The binder, a nanobody, covers a largely nonpolar helix face and the neighbouring strands and loops of a YCII-related domain-containing protein from Actinomycetes.

Target sequence: MQFIMWSSHSPESEAGTPPSPELMADMAEFMNEVAQAGILVTAGGCPPSSQVVRITSEGGKITHTDGPFTETKELIGGFAIVDVKSMEEAVEWSTRFFKVGGGDGYGYVSPLFTGAGD

Starting nanobody: QVQLQESGGGLVQAGGSLRLSCAASGQTSSIDGMGWFRQAPGKEREFVALIDIEDGSTYYADSVQGRFTISRDNAETTVYLQMNSLKPEDTAVYYCAALSGSYGGFFFITVYWGQGTQVTVSS

Backbone model:
């Protein structure tokens, strides 16, 4: 079953603070474990909200708002699509990611519906 | 894309020294960190040392702290691992790694790997 997981930036990553070498090493070890488990379909990362454009549609009016944004909990810092056996397993992988990365933020896990997913 | 070329492996007596090097080529401006991992026979690949390419800050595995030193050449996107006081337990294939995208949230980092260079420490 496929699940999409994503997180906001932490306050540090939204500010553009580079990770420490220790954090980089811990992330690389975690990504090796993910690869060995064979669960990763794809992943990506987004820059801080200063490089993001919000498009708003309200009453037929379309507007664009350039970042940065104060409220970033809905914005994607990074995402992954995983193929795992259950929501519980997807949540466990997302939980481990937050434990490795540290920092404050929001993470989400959702089933990914694919019309061609058979 | 990033390509890594390692050199400097070989056979050495316990207590001896070796210096590994790794040169990165291709899209090297995207590299945030470079370092070394190693894999002994029958074991999983493990972290050894990493350096931040921009500011030169370093991090070491406990097992090599004080014996190994990672350094960089600012001009060439090249890193070195000076390995002193080598032990038989250091015998492994040593892999250079380059990391990019480490700032894009917690689910995304790209790790590029070298082909590996054998280090054998005889007792």
């Amino acid at each position: 079953m496929q699940f999409i997981m994503w997180s906001s930036h932490s306050p540090e990553s939204e500010a553009g603070t580079p990770p420490s070498p220790e954090l980089m090493a811990d992330m690389a070890e975690f990504m090796n474990e993910v690869a060995q488990a064979g669960i990763l379909v794809t992943a990506g990362g987004c820059p801080p909200s200063s490089q993001v454009v919000r498009i708003t549609s309200e009453g037929g009016k379309i507007t664009h708002t350039d970042g940065p944004f104060t409220e970033t909990k809905e914005l994607i810092g990074g995402f992954a699509i995983v193929d795992v056996k259950s929501m519980e397993e997807a949540v466990e992988w997302s939980t481990r990611f937050f434990k490795v990365g540290g920092g404050d933020g929001y993470g989400y896990v959702s089933p990914l519906f694919t019309g061609a997913g058979d | 894309q990033v390509q890594l070329q390692e050199s400097g492996g070989g056979l050495v007596q316990a207590g001896g020294s070796l210096r590994l090097s790794c040169a990165a080529s291709g899209q090297t401006s995207s590299i945030d960190g470079m370092g070394w991992f190693r894999q002994a026979p029958g074991k999983e690949r493990e972290f050894v040392a990493l350096i931040d390419i921009e500011d030169g800050s370093t991090y070491y595995a406990d097992s090599v702290q004080g014996r190994f030193t990672i350094s960089r050449d600012n001009a060439e996107t090249t890193v070195y691992l000076q390995m002193n006081s080598l032990k038989p337990e250091d015998t492994a294939v040593y892999y250079c790694a380059a990391l990019s995208g480490s700032y894009g949230g917690f689910f995304f980092i790209t790790v590029y790997w070298g082909q590996g260079t054998q280090v054998t420490v005889s007792s």

All structures and effects on binding here are computational calls, not measurements. Numbering is sequential along each chain, not an antibody scheme. Each variant is compared with the template, the best design so far, and mutations are always in the binder.

## Variant 1

Binder Ser57 rests on target Pro21, Leu99 on target Met24 and Ala28, and Phe106 grazes target Phe97. Does S57P/L99T/F106D bind more tightly or more loosely?

Prediction: More loosely. No reliable pose emerges. Trading two hydrophobic side chains for polar ones may be responsible.

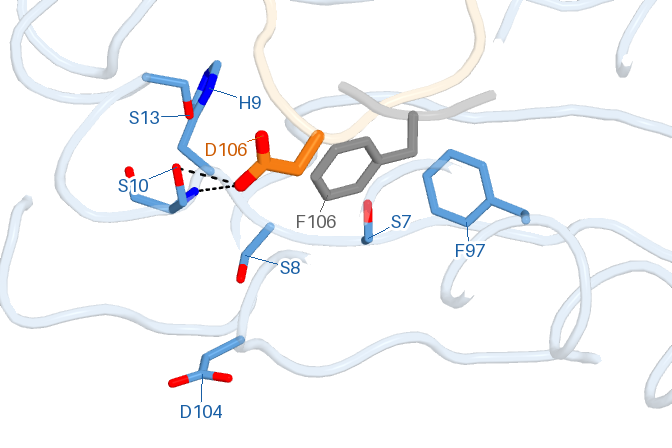
F106D near target Ser7, Ser10 and Phe97, with the old side chain gray, the new orange and target residues blue. Dashes in these pictures mark polar contacts in a single prediction; some don't hold up in repeat predictions, and the text doesn't count them.

## Variant 2

Binder Asp52 touches target Met24, and Tyr103 lies on target Pro18 and Pro19. Is D52I/Y103M a gain or a loss?

Prediction: Seemingly a loss. Ile52 meets target Pro21, while Met103 forms a backbone-to-backbone hydrogen bond with target Cys46. CDR3 appears to shift, perhaps unfavorably.

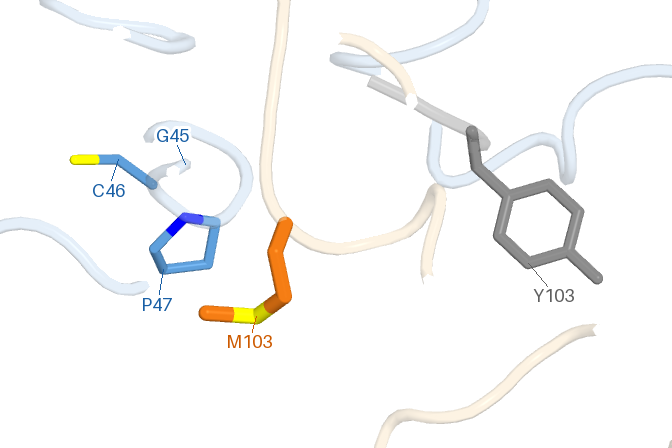
Y103M by target Gly45, Cys46 and Pro47, with the old binder laid onto the new pose.

## Variant 3

Binder Leu50 covers target Pro21, Met24 and Ala25; Ser57 also touches that proline. Would one expect L50K/S57G to bind less well?

Prediction: Yes, far less well. The binder has no clear placement, plausibly because lysine brings charge onto a nonpolar patch.

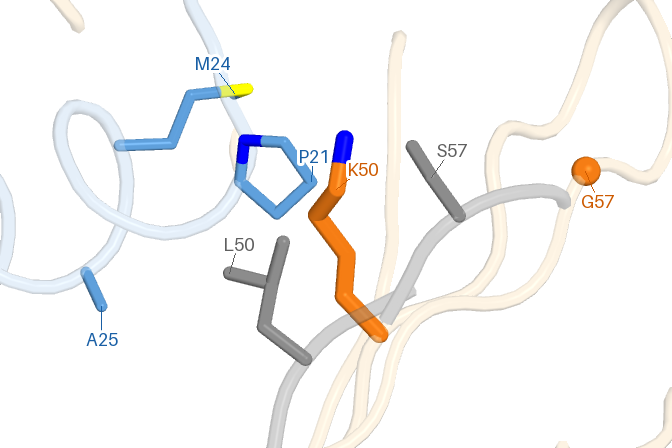
L50K and S57G by target Pro21, Met24 and Ala25.

## Variant 4

Binder Ser102 brushes target Pro19, Gly104 skims target Gly45 and Cys46, and Phe107 sits against target Phe97. Does S102A/G104Y/F107T affect binding?

Prediction: Yes, it strengthens it, and this becomes the template. Ala102 reaches target Met24, Tyr104 lies along target Cys46, Pro47 and Pro48, and Thr107 makes only light contacts. Aromatic rings pair well with prolines, a possible source of the shared gain.

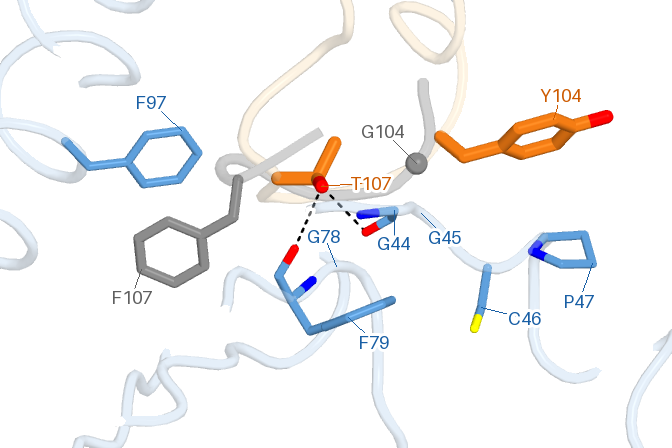
F107T and G104Y near target Cys46, Pro47, Gly78 and Phe97.

## Variant 5

Binder Leu50 sits on the target helix, and Gly105 lightly touches target His9, Ser13 and Gly77. Should L50A/G105K be avoided?

Prediction: Yes, binding drops sharply. The pose becomes uncertain. Alanine probably leaves the helix poorly covered, and lysine may crowd the loop.

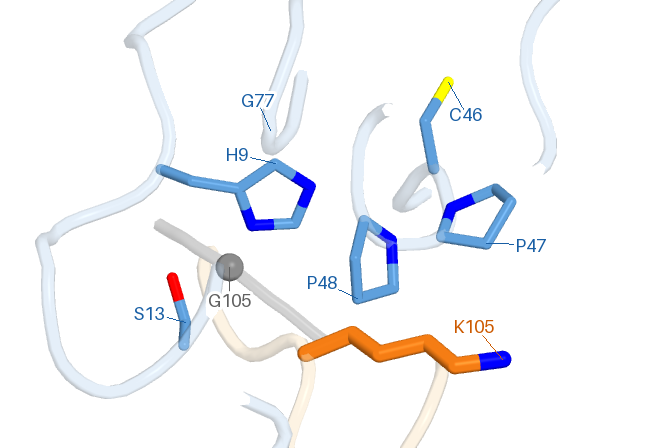
G105K near target His9, Ser13 and Gly77.

## Variant 6

Binder Leu99 contacts target Met24 and Ala28, while Gly105 and Thr107 only skim the surface. Does L99M/G105Q/T107M make a better or a worse binder?

Prediction: A worse one. Met99 keeps leucine's partners, Gln105 meets target His9 and Met107 target Phe97, but binder Phe108 loses target Met5. The added bulk may dislodge that ring.

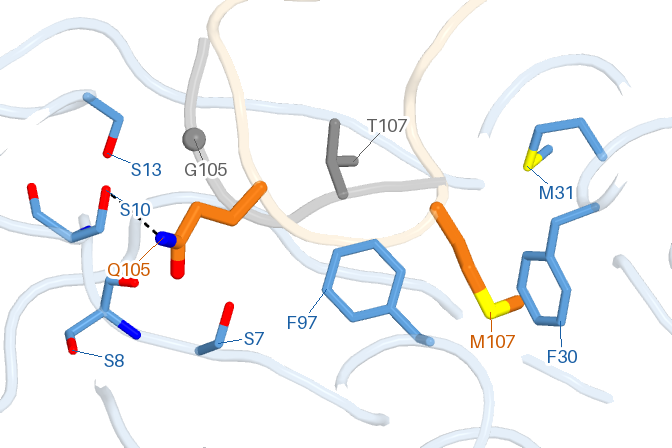
T107M and G105Q near target Ser7, Ser10, Phe30 and Phe97.

## Variant 7

Binder Phe106 now leans on target Phe97, Ile109 on target Met27 and Ala28, and Val111 on that same alanine. Is F106G/I109F/V111R tighter or looser?

Prediction: Much looser. No dependable complex forms. Glycine may slacken CDR3, while the two larger side chains may not fit against the helix.

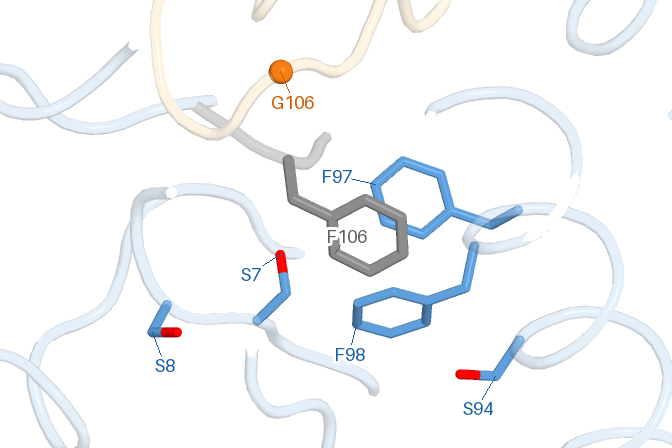
F106G near target Ser7, Ser94 and Phe97.

## Variant 8

Binder Phe106 touches target Phe97, and Val111 target Ala28. Does F106L/V111Q count as a gain or a loss?

Prediction: Apparently a loss. Leu106 makes a backbone hydrogen bond to target Ser7 and contacts target Ser10 and Gly103. Gln111 hydrogen-bonds to target Ala28's backbone and touches target Met31. Binder Arg45 and Phe47 gain hydrogen bonds too, so the contacts do not explain the decline.

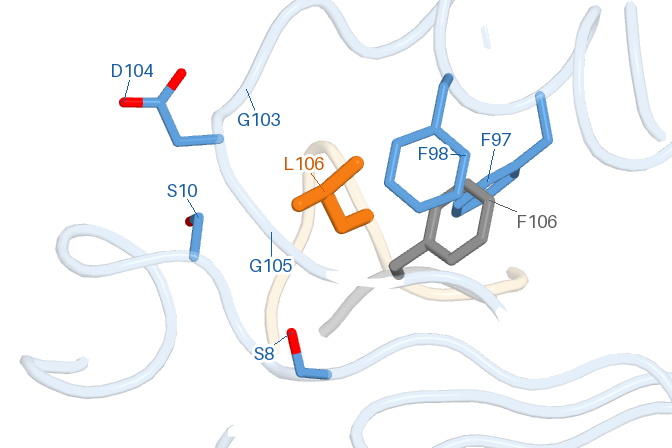
F106L near target Ser10, Phe97 and Gly103.

## Variant 9

Binder Gly105 brushes target His9, Ser13 and Gly77, and Phe106 rests on target Phe97. Would one anticipate weaker binding from G105A/F106L?

Prediction: No, comparable binding; the template stays. Ala105 makes only glancing contacts, and Leu106 moves to target Pro19 and Leu23, perhaps exchanging one nonpolar patch for another. Leucine is tolerated here, casting suspicion on V111Q in the previous variant.

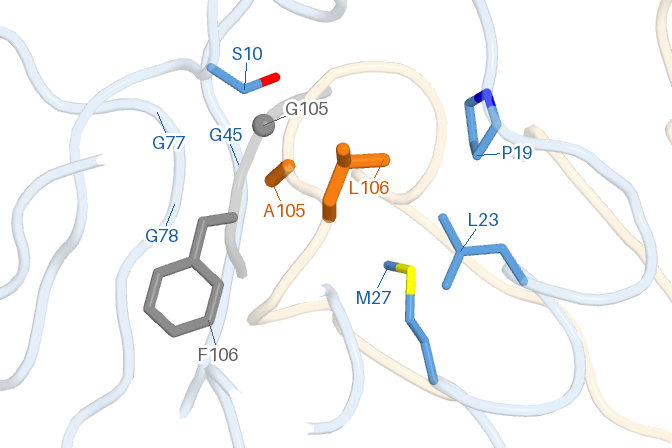
F106L and G105A near target Pro19, Leu23, Met27 and Gly77.

## Variant 10

Binder Glu54 has no lasting target contact, while Phe106 meets target Phe97. Does E54Y/F106P change binding at all?

Prediction: Yes, it strengthens it, and both mutations enter the template. Tyr54 also finds no steady partner, and Pro106 touches target Gly101. Target Asn32 gains packing from binder Phe37 and hydrogen bonds from binder Arg45. Proline may brace CDR3 in a useful shape, though its effect is not isolated.

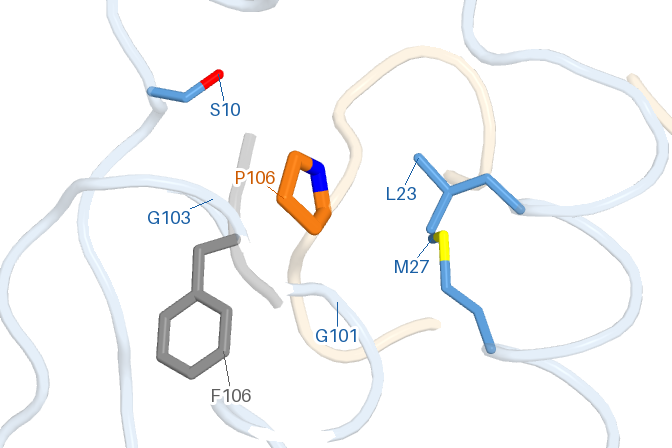
F106P near target Leu23, Met27 and Gly101, with the old binder laid onto the new pose.

## Variant 11

Binder Tyr59 covers target Pro21, Glu22 and Ala25, and Thr110 hydrogen-bonds to target Ala43's backbone. Is Y59F/T110K one to avoid?

Prediction: No, it boosts binding and becomes the template. Phe59 keeps the same partners, suggesting the hydroxyl is dispensable. Lys110 packs against target Ala43 without the hydrogen bond, and binder Tyr104 loses target Gly45. These contacts leave the gain unexplained.

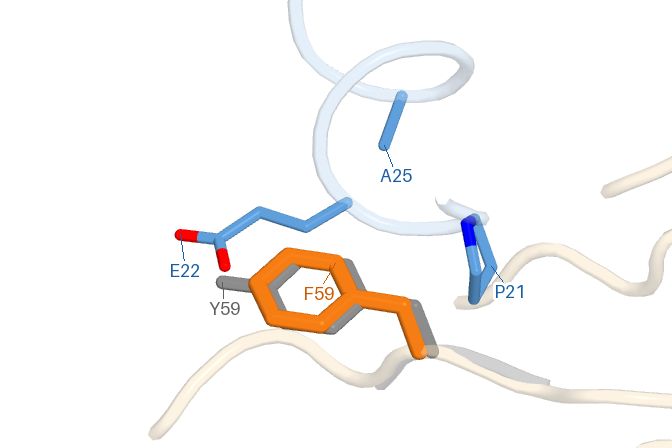
Y59F against target Pro21, Glu22 and Ala25.

## Variant 12

Binder Leu50 covers target Pro21, Met24 and Ala25, and Tyr104 spans target His9 and Cys46 to Pro48. Is the binder better or worse with L50G/Y104F?

Prediction: Far worse. No convincing pose remains. Phenylalanine keeps the ring, so losing leucine is the likelier cause, consistent with both earlier replacements at 50.

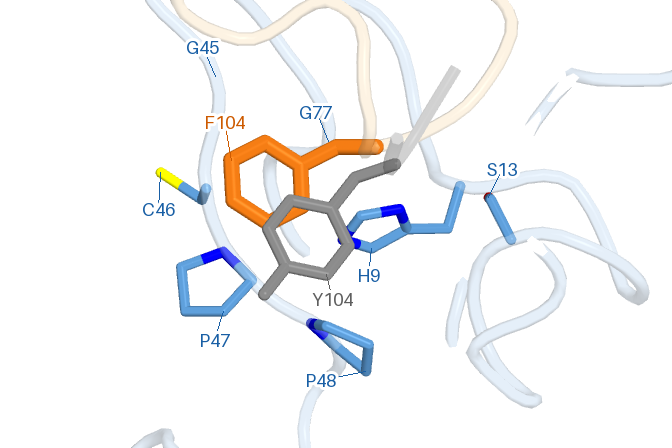
Y104F near target His9, Cys46, Pro47 and Pro48.

## Variant 13

Binder Ser57 touches target Pro21, and Leu99 target Met24 and Ala28. Relative to the template, is S57N/L99R tighter or looser?

Prediction: Looser by a wide margin. The placement is unreliable, probably because arginine's long, charged side chain suits this nonpolar spot poorly, though Asn57 may contribute.

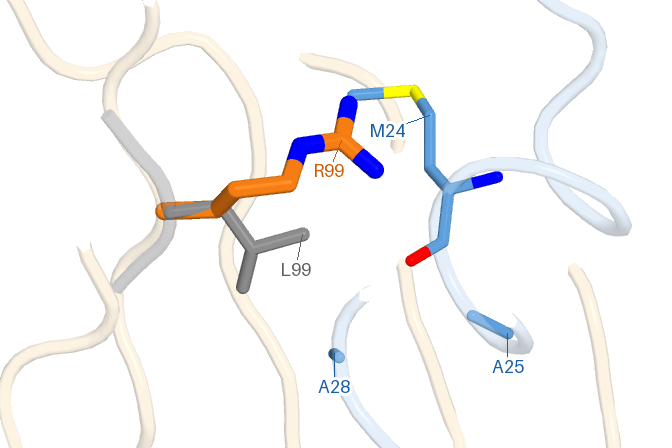
L99R by target Met24, Ala25 and Ala28, with the variant laid onto the earlier design's pose.

## Variant 14

Binder Tyr104 lies on target His9 and Cys46 to Pro48, and Val111 on target Ala28 and Met31. Is Y104Q/V111Y a gain or a loss?

Prediction: Seemingly a heavy loss. The complex is poorly defined. Glutamine offers the prolines no ring, and tyrosine may be too large for valine's place.

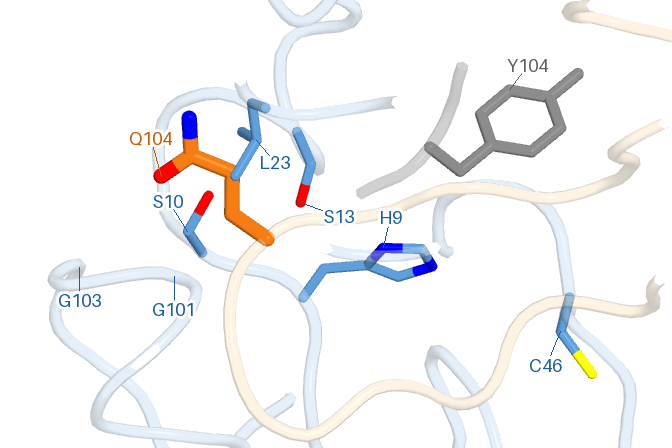
Y104Q near target His9, Ser13 and Cys46, with the variant laid onto the earlier design's pose.

## Variant 15

Binder Leu99 and Val111 share target Ala28, and touch target Met24 and Met31 respectively. Should one expect L99F/V111Y to bind less well?

Prediction: Yes, far less well. No trustworthy pose appears. Both rings offer nonpolar surface, so size or shape is the probable obstacle.

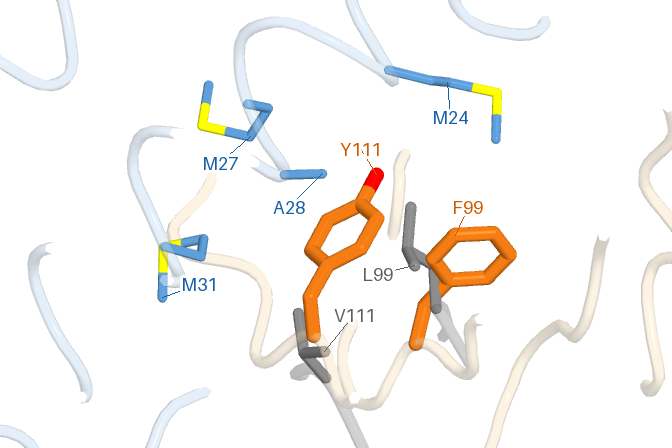
V111Y and L99F by target Met24, Ala28 and Met31.

## Variant 16

Binder Tyr103 covers target Pro18, Pro19 and Met24, and Tyr104 target His9 and Cys46 to Pro48. Does Y103G/Y104W do anything to binding?

Prediction: Not really; it is about neutral, and the template stays. Gly103 only grazes its prolines, while Trp104 keeps tyrosine's partners. Elsewhere, binder Pro106 gains a contact, while binder Phe47, Ala102 and Thr107 each lose one. Either Tyr103 is dispensable or the larger ring at 104 compensates.

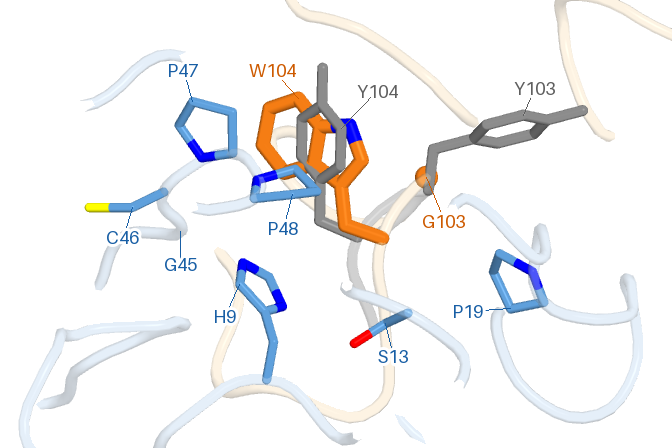
Y104W and Y103G near target His9, Pro19, Cys46 and Pro47.

## The best design

Variant 11 is the overall best, carrying E54Y, Y59F, S102A, G104Y, F106P, F107T and T110K. It has a confidently modelled interface and is predicted to bind far better than the start.

Final nanobody: QVQLQESGGGLVQAGGSLRLSCAASGQTSSIDGMGWFRQAPGKEREFVALIDIYDGSTFYADSVQGRFTISRDNAETTVYLQMNSLKPEDTAVYYCAALSGAYYGPTFIKVYWGQGTQVTVSS

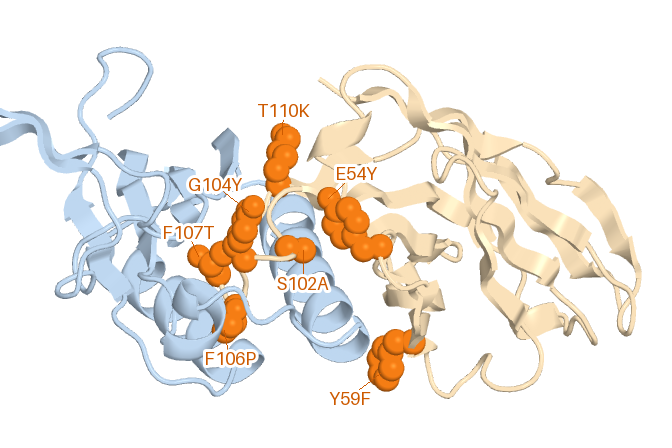
The whole final complex, target pale blue and binder pale orange, with side chains that differ from the start as orange spheres.

## What this target wants

The predictions favor close nonpolar cover of the target helix from Pro21 to Met31, supplied by binder Leu50, Leu99, Ile109 and Val111 and the rings of Phe37, Phe47 and Phe59. At the end of this stretch, binder Arg45 hydrogen-bonds to target Asn32.

In CDR3, they favor tyrosine or tryptophan at 104 against target Pro47 and Pro48. Binder Phe108, never mutated, nestles among target Met5, Trp6, Phe30, Phe79 and Phe97. Small residues at 102 and 105, proline at 106 and threonine at 107 accompany it; in the final model, Pro106 touches target Leu23, and Thr107 hydrogen-bonds to target Ser7 and Gly78.

They disfavor shrinking or charging Leu50, replacing Leu99 or Ser57, enlarging Val111, and long side chains at 105. Every variant combines mutations, so these preferences are inferred from patterns rather than established residue by residue.